# Fitting a nanobody to a sulfur carrier protein

A glycine sits at the very tip of the molybdopterin synthase sulfur carrier subunit, where it carries sulfur for molybdenum cofactor synthesis. This subunit, from Pseudomonadota, is the target for a ranked series of nanobody variants.

Target: MTSKVKILYFASLREAVGCAGEELDLPAGVGTVGALRSHLAARGEGWQALAAGRNVRAALNQKMAGADASLDAGDEVAFFPPVTGG

Starting nanobody: QLQLVESGGGLVQAGGSMRLSCAASGSIIYSSMGWHRQAPGKQRELVAAIFLGGTTYDDSVKGRFTISRDNTKNTVYLQMNSLKVEDTAVYYCAKRDLSDIPQLYWGQGTQVTVSS

Predicted structure:
């Protein structure tokens, strides 16, 4: 049994990683949005666009989320650059 | 082709209330949605914006105006209470998609007139 999440990438992050999203079985110890971001960045290559210190925002289940937000099976996590108003 | 259609404007007396609606032809879930207004002889200015549950307001409308949205109807709302004559303007809906940055899409506008 694994905790599966859906991940979405937008704008420059989508371009950097080369896909619009993925489903991921969460590794052991990856239980927060911040931990997920670090795990993805560790893949290297275009995924370094998610590295610590890069200006990246996240949403959890369609609401803005900080690094400490907890992940559960079936969650949707979106990563995107900062967005100015509409 | 994206379309934004504002409705709900009209004439209202000072102290009254009015609710504006903006229906989008596509999803607004991962869009920054905003209301702007343009009074005669003035520049268009941001009134309120909403993105992923977070809201911002111009200081002149805080406590009186509330922006909200219904993602299932692709519609954003502006509830305007305690209206003042200086709120008189054409109100425009605006949309900025995360999937199409830096593009900003505008509606045609709806007139709000506040009489004393």
């Amino acid at each position: 049994m694994t905790s599966k999440v859906k991940i979405l990438y937008f704008a420059s992050l989508r371009e950097a990683v080369g896909c619009a999203g993925e489903e991921l079985d969460l590794p052991a110890g990856v239980g927060t949005v911040g931990a997920l971001r670090s795990h993805l960045a560790a893949r290297g290559e275009g995924w370094q666009a998610l590295a610590a210190g890069r200006n990246v925002r996240a949403a959890l289940n369609q609401k803005m989320a900080g690094a400490d937000a907890s992940l559960d099976a079936g969650d949707e996590v979106a990563f995107f650059p900062p967005v100015t108003g509409g | 082709q994206l379309q934004l259609v504002e409705s709900g404007g009209g004439l209202v007396q000072a102290g009254g209330s009015m609710r504006l609606s903006c229906a989008a032809s596509g999803s607004i879930i991962y869009s920054s949605m905003g209301w702007h207004r343009q009074a005669p002889g003035k520049q268009r200015e941001l009134v309120a914006a909403i993105f992923l549950g977070g809201t911002t307001y111009d200081d002149s409308v805080k406590g009186r105006f509330t922006i909200s949205r219904d993602n299932t109807k692709n519609t954003v709302y502006l509830q305007m209470n305690s209206l003042k004559v200086e709120d008189t303007a054409v109100y425009y809906c605006a949309k900025r998609d995360l999937s199409d940055i830096p593009q900003l899409y505008w509606g045609q506008g709806t007139q709000v007139t506040v009489s004393s």

Every structure and effect described here comes from computational prediction rather than measurement. Each variant is compared with the parent sequence, the best design so far. Numbering is sequential along each chain and follows no antibody scheme.

## 1. Ile29His

Q: What does Ile29His do in the nanobody's CDR1?

A: Predicted binding is weaker. Ile29 rests against the target's Gln62, whereas the histidine variant cannot be placed reliably. A polar ring may suit this spot less than an aliphatic side chain does.

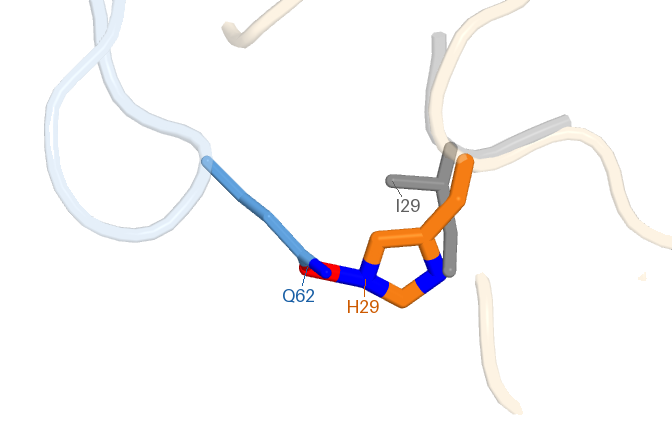
Ile29His beside target Gln62, with the old side chain in gray, the new one in orange and the target in blue. Throughout, dashed lines are the polar contacts of just the one model drawn; the text follows the consensus of the predictions, so the two can differ.

## 2. Tyr30Asn

Q: How does Tyr30Asn fare next door?

A: Predicted affinity decreases sharply. Tyr30 lies against target Leu8, Phe10, Glu76 and Ala78 and hydrogen-bonds to Glu76. With asparagine, no dependable binding mode emerges, perhaps because a short amide cannot cover this largely nonpolar patch.

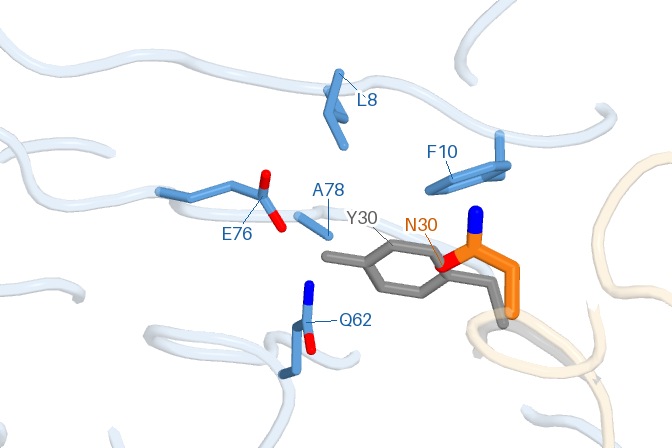
Tyr30Asn, overlaid on the parent's pose, with target Leu8, Phe10, Gln62, Glu76 and Ala78.

## 3. Leu52Asp

Q: What happens with Leu52Asp in CDR2?

A: The variant ranks far worse. Leu52 contacts target Gln62, Met64 and Phe80, and its backbone hydrogen-bonds to that of Met64. Aspartate leaves the complex uncertain, plausibly because burying a charge beside methionine and phenylalanine is costly.

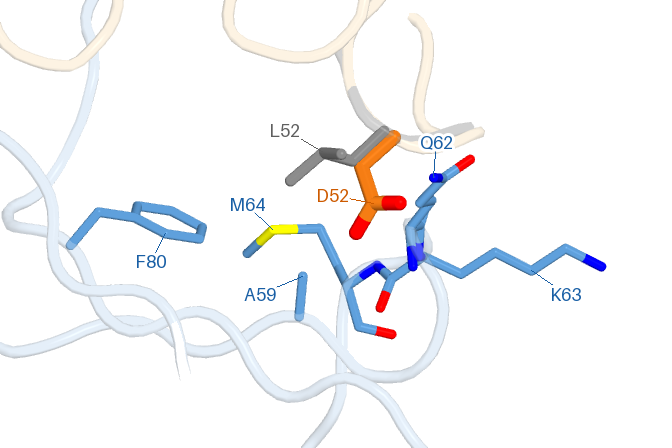
Leu52Asp, overlaid on the parent's pose, with target Ala59, Gln62, Lys63, Met64 and Phe80.

## 4. Tyr30His

Q: What about a different ring in CDR1, with Tyr30His?

A: This nanobody is predicted to bind much more weakly, and its placement is unreliable. Like asparagine, histidine may be too short and polar to cover target Leu8 and Phe10 while reaching Glu76.

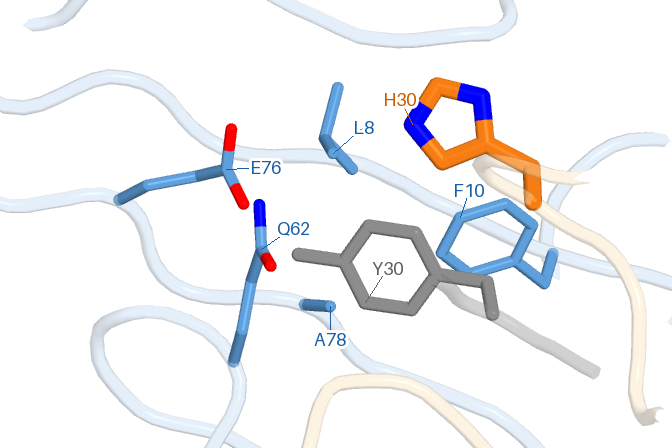
Tyr30His with target Leu8, Phe10, Gln62, Glu76 and Ala78.

## 5. Ser32Asn

Q: How does Ser32Asn, also in CDR1, compare?

A: It ranks about the same, so serine stays. Ser32 hydrogen-bonds to the backbone of the target's terminal Gly86, while asparagine only grazes Val83. That particular bond appears dispensable.

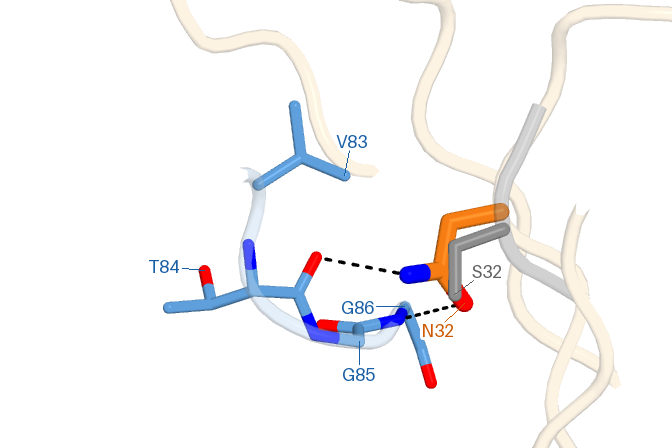
Ser32Asn with target Val83, Thr84, Gly85 and Gly86.

## 6. Phe51Leu

Q: What does Phe51Leu do in CDR2?

A: Predicted affinity increases, and this variant becomes the parent sequence. Phe51 leans on target Phe80 and Val83, whereas leucine meets Met64. The smaller, still hydrophobic side chain may let the loop settle more comfortably, though the contacts alone do not explain the gain.

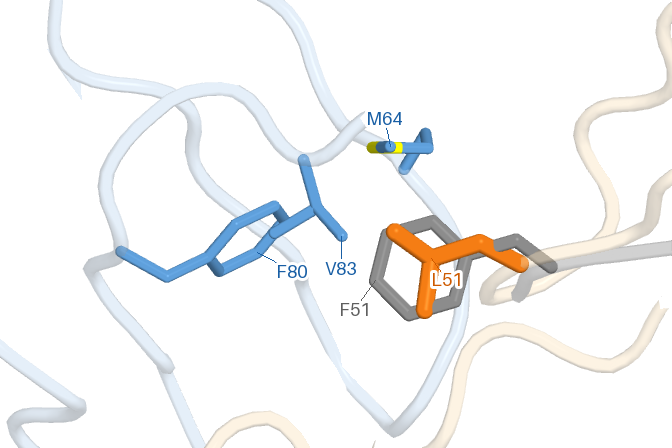
Phe51Leu with target Met64, Phe80 and Val83.

## 7. Ser99Gly

Q: What follows from Ser99Gly in CDR3?

A: The variant ranks worse. Ser99 lightly brushes target Phe10 and Arg14, and glycine just reaches Ala11. Such faint contacts explain little, but glycine's flexibility may loosen the loop.

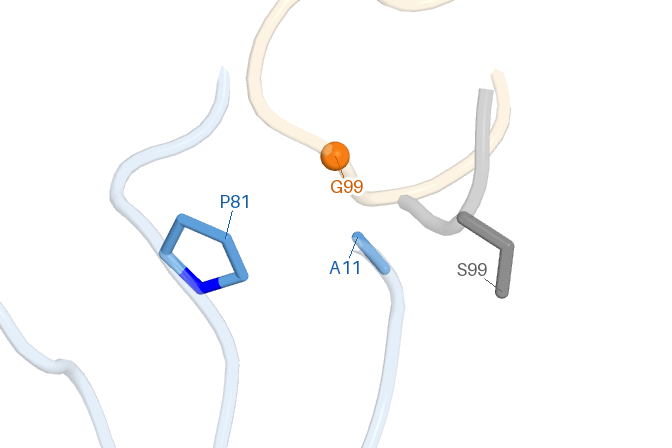
Ser99Gly, with the parent overlaid on the variant's pose, near target Ala11 and Pro81.

## 8. Lys95Glu

Q: Does reversing a CDR3 charge with Lys95Glu matter?

A: Predicted binding is essentially unchanged, and lysine is kept. Either residue only skims target Gly86, suggesting that the charge contributes little. The nanobody's Ala94 loses its contact with Gly86 at no evident cost.

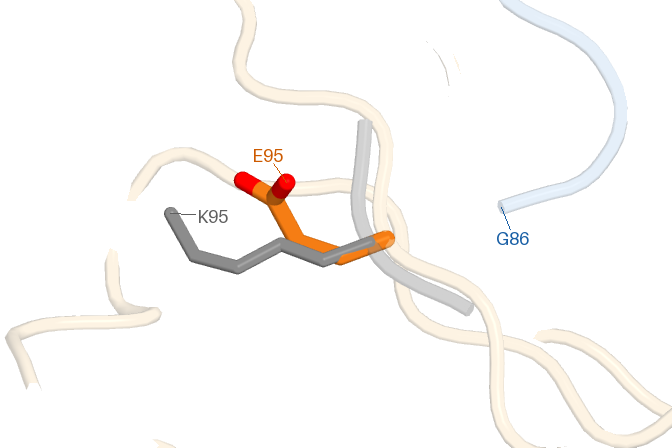
Lys95Glu with target Gly86.

## 9. Leu52Val

Q: How does Leu52Val fare in CDR2?

A: Predicted binding is much weaker. In the current parent sequence, Leu52 nestles among target Ala59, Gln62, Lys63 and Phe80, while the valine variant finds no convincing fit. Valine is shorter and branches closer to the backbone, so hydrophobicity alone seems insufficient.

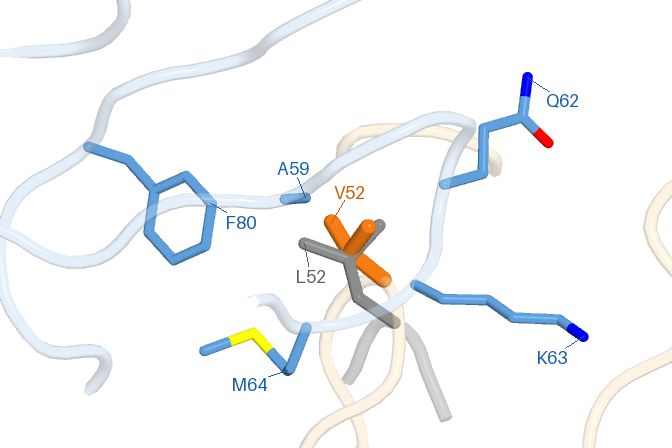
Leu52Val with target Ala59, Gln62, Lys63, Met64 and Phe80.

## 10. Leu52Phe

Q: What about Leu52Phe at the same position?

A: The variant is predicted to bind more tightly and becomes the parent sequence. Phenylalanine keeps leucine's contacts and backbone hydrogen bond, and also presses against target Met64. Its broad, nonpolar ring probably fills the site more fully. Elsewhere, the nanobody's Tyr30 loses touch with target Ala78.

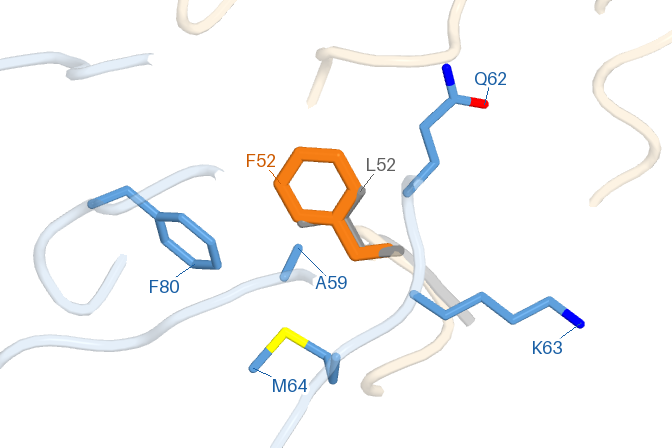
Leu52Phe with target Ala59, Gln62, Lys63, Met64 and Phe80.

## 11. Phe52Tyr

Q: What happens when Phe52Tyr adds a hydroxyl to that ring?

A: Predicted affinity decreases steeply. The contacts do not show why: tyrosine retains them all, and the nanobody's Arg96 even gains a hydrogen bond to the backbone of target Gly85. One possibility is that the hydroxyl is buried without a partner.

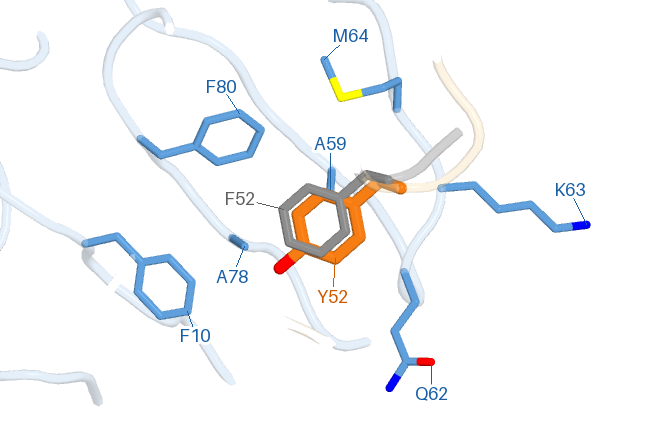
Phe52Tyr with target Phe10, Ala59, Gln62, Lys63, Met64, Ala78 and Phe80.

## 12. Leu104Ile

Q: How does Leu104Ile in CDR3 compare?

A: Predicted affinity holds roughly steady, and leucine remains. Both isomers rest against target Gly86, a contact that seems indifferent to where the side chain branches.

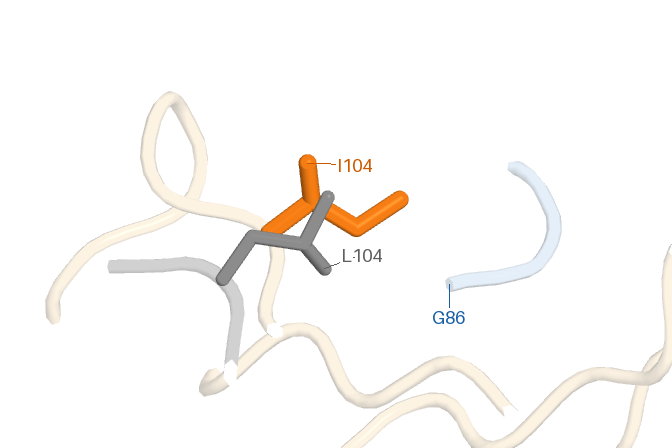
Leu104Ile with target Gly86.

## 13. Ala94Glu

Q: What does Ala94Glu do at the base of CDR3?

A: It ranks far worse. Ala94 sits against target Gly86, and glutamate yields no trustworthy arrangement of the two proteins. The longer side chain may crowd the target's tail and could also repel its terminal carboxylate.

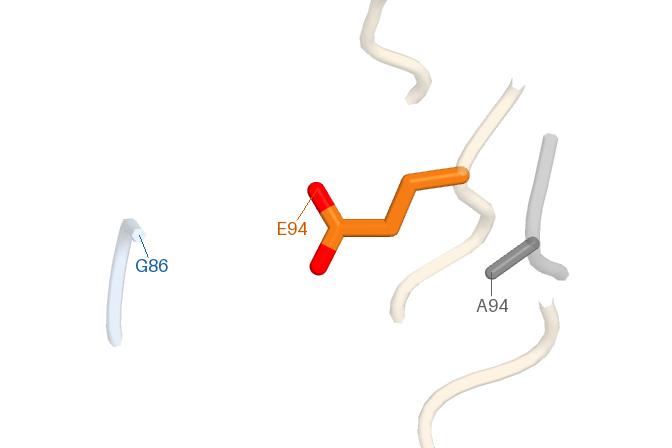
Ala94Glu with target Gly86.

## 14. Ala94Arg

Q: And the opposite charge, with Ala94Arg?

A: Predicted binding is again much weaker. Arginine trades alanine's packing for a hydrogen bond to the backbone of target Gly86. Meanwhile, the nanobody's Gly34 loses its backbone hydrogen bond to Gly86, and its Leu98 and Leu104 part from target Val83 and Gly86, respectively. Since both charges fare badly, size is the likelier problem.

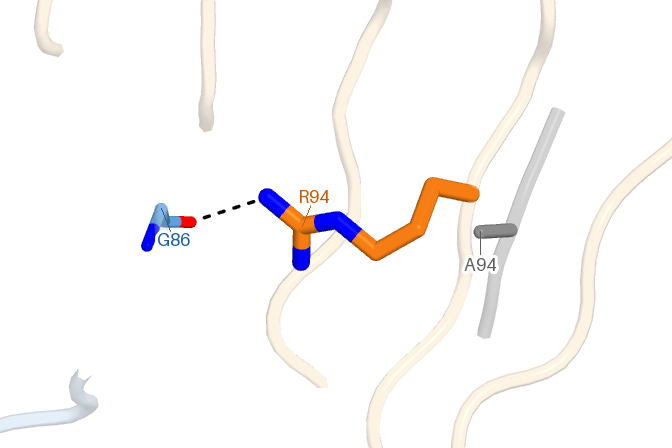
Ala94Arg with target Gly86.

## 15. Gly54Glu

Q: What follows from Gly54Glu in CDR2?

A: Predicted binding is stronger, and the substitution joins the parent sequence. Gly54 scarcely reaches target Met64, whereas glutamate lies against it and forms a salt bridge with target Arg57. The nanobody's Leu51 also regains contact with Met64. Charge pairing and added packing probably both contribute.

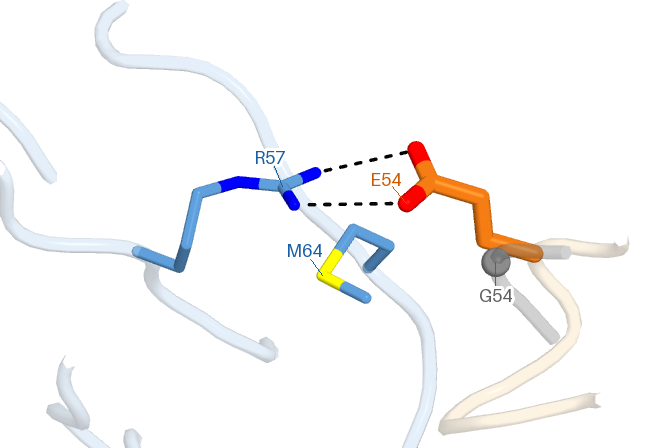
Gly54Glu with target Arg57 and Met64.

## 16. Ala94Asn

Q: How does an uncharged substitution, Ala94Asn, fare in CDR3?

A: The variant is predicted to bind far more weakly. Asparagine touches target Gly86, as alanine does, and adds a hydrogen bond to its backbone. However, the nanobody's Ser32, Gly34 and Arg96 lose their hydrogen bonds to the target's backbone at Gly85, Gly86 and Thr84, respectively. Even modest extra bulk appears to unseat the tail.

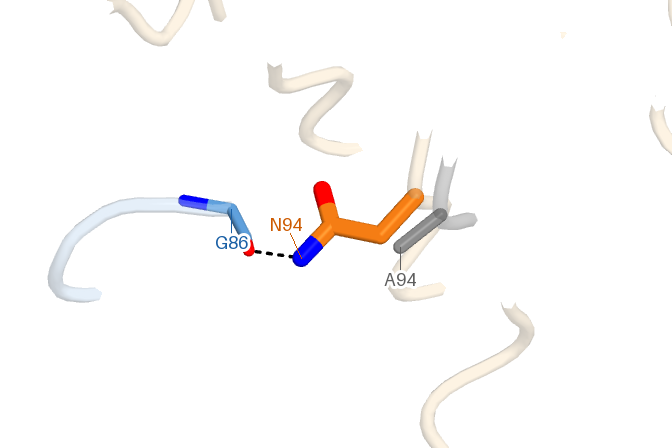
Ala94Asn with target Gly86.

## The resulting design

The best design carries Phe51Leu/Leu52Phe/Gly54Glu. It ranks far better than the start, and its interface is modelled with confidence.

Final nanobody: QLQLVESGGGLVQAGGSMRLSCAASGSIIYSSMGWHRQAPGKQRELVAAILFGETTYDDSVKGRFTISRDNTKNTVYLQMNSLKVEDTAVYYCAKRDLSDIPQLYWGQGTQVTVSS

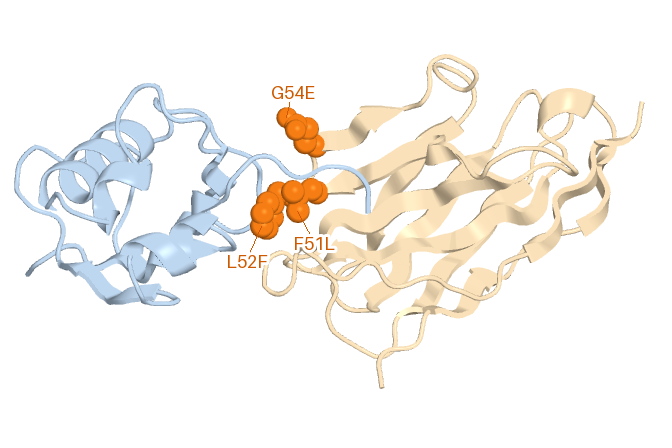
The final complex, with the target in pale blue, the nanobody in pale orange and the Phe51Leu/Leu52Phe/Gly54Glu side chains as orange spheres.

## What this target wants from a binder

On the target's body, the predictions favor two aromatic anchors from the nanobody. Tyr30 covers target Leu8 and Phe10 while hydrogen-bonding to Gln62 and Glu76, and Phe52 fills the site around target Ala59, Met64 and Phe80. Beside these anchors, they favor aliphatic side chains at binder positions 29 and 51, and a glutamate at 54 to pair with target Arg57.

At the target's tail, they favor leaving room: a small alanine at binder position 94, with Gly34, His36 and Arg96 hydrogen-bonding to the tail's backbone. Binder positions 32, 95 and 104 each tolerate the one alternative tried.

The predictions argue against histidine at binder position 29, shorter polar residues at 30, glycine at 99, and a short, charged or hydroxyl-bearing side chain at 52. They also disfavor extra bulk at 94, even when it brings a new hydrogen bond.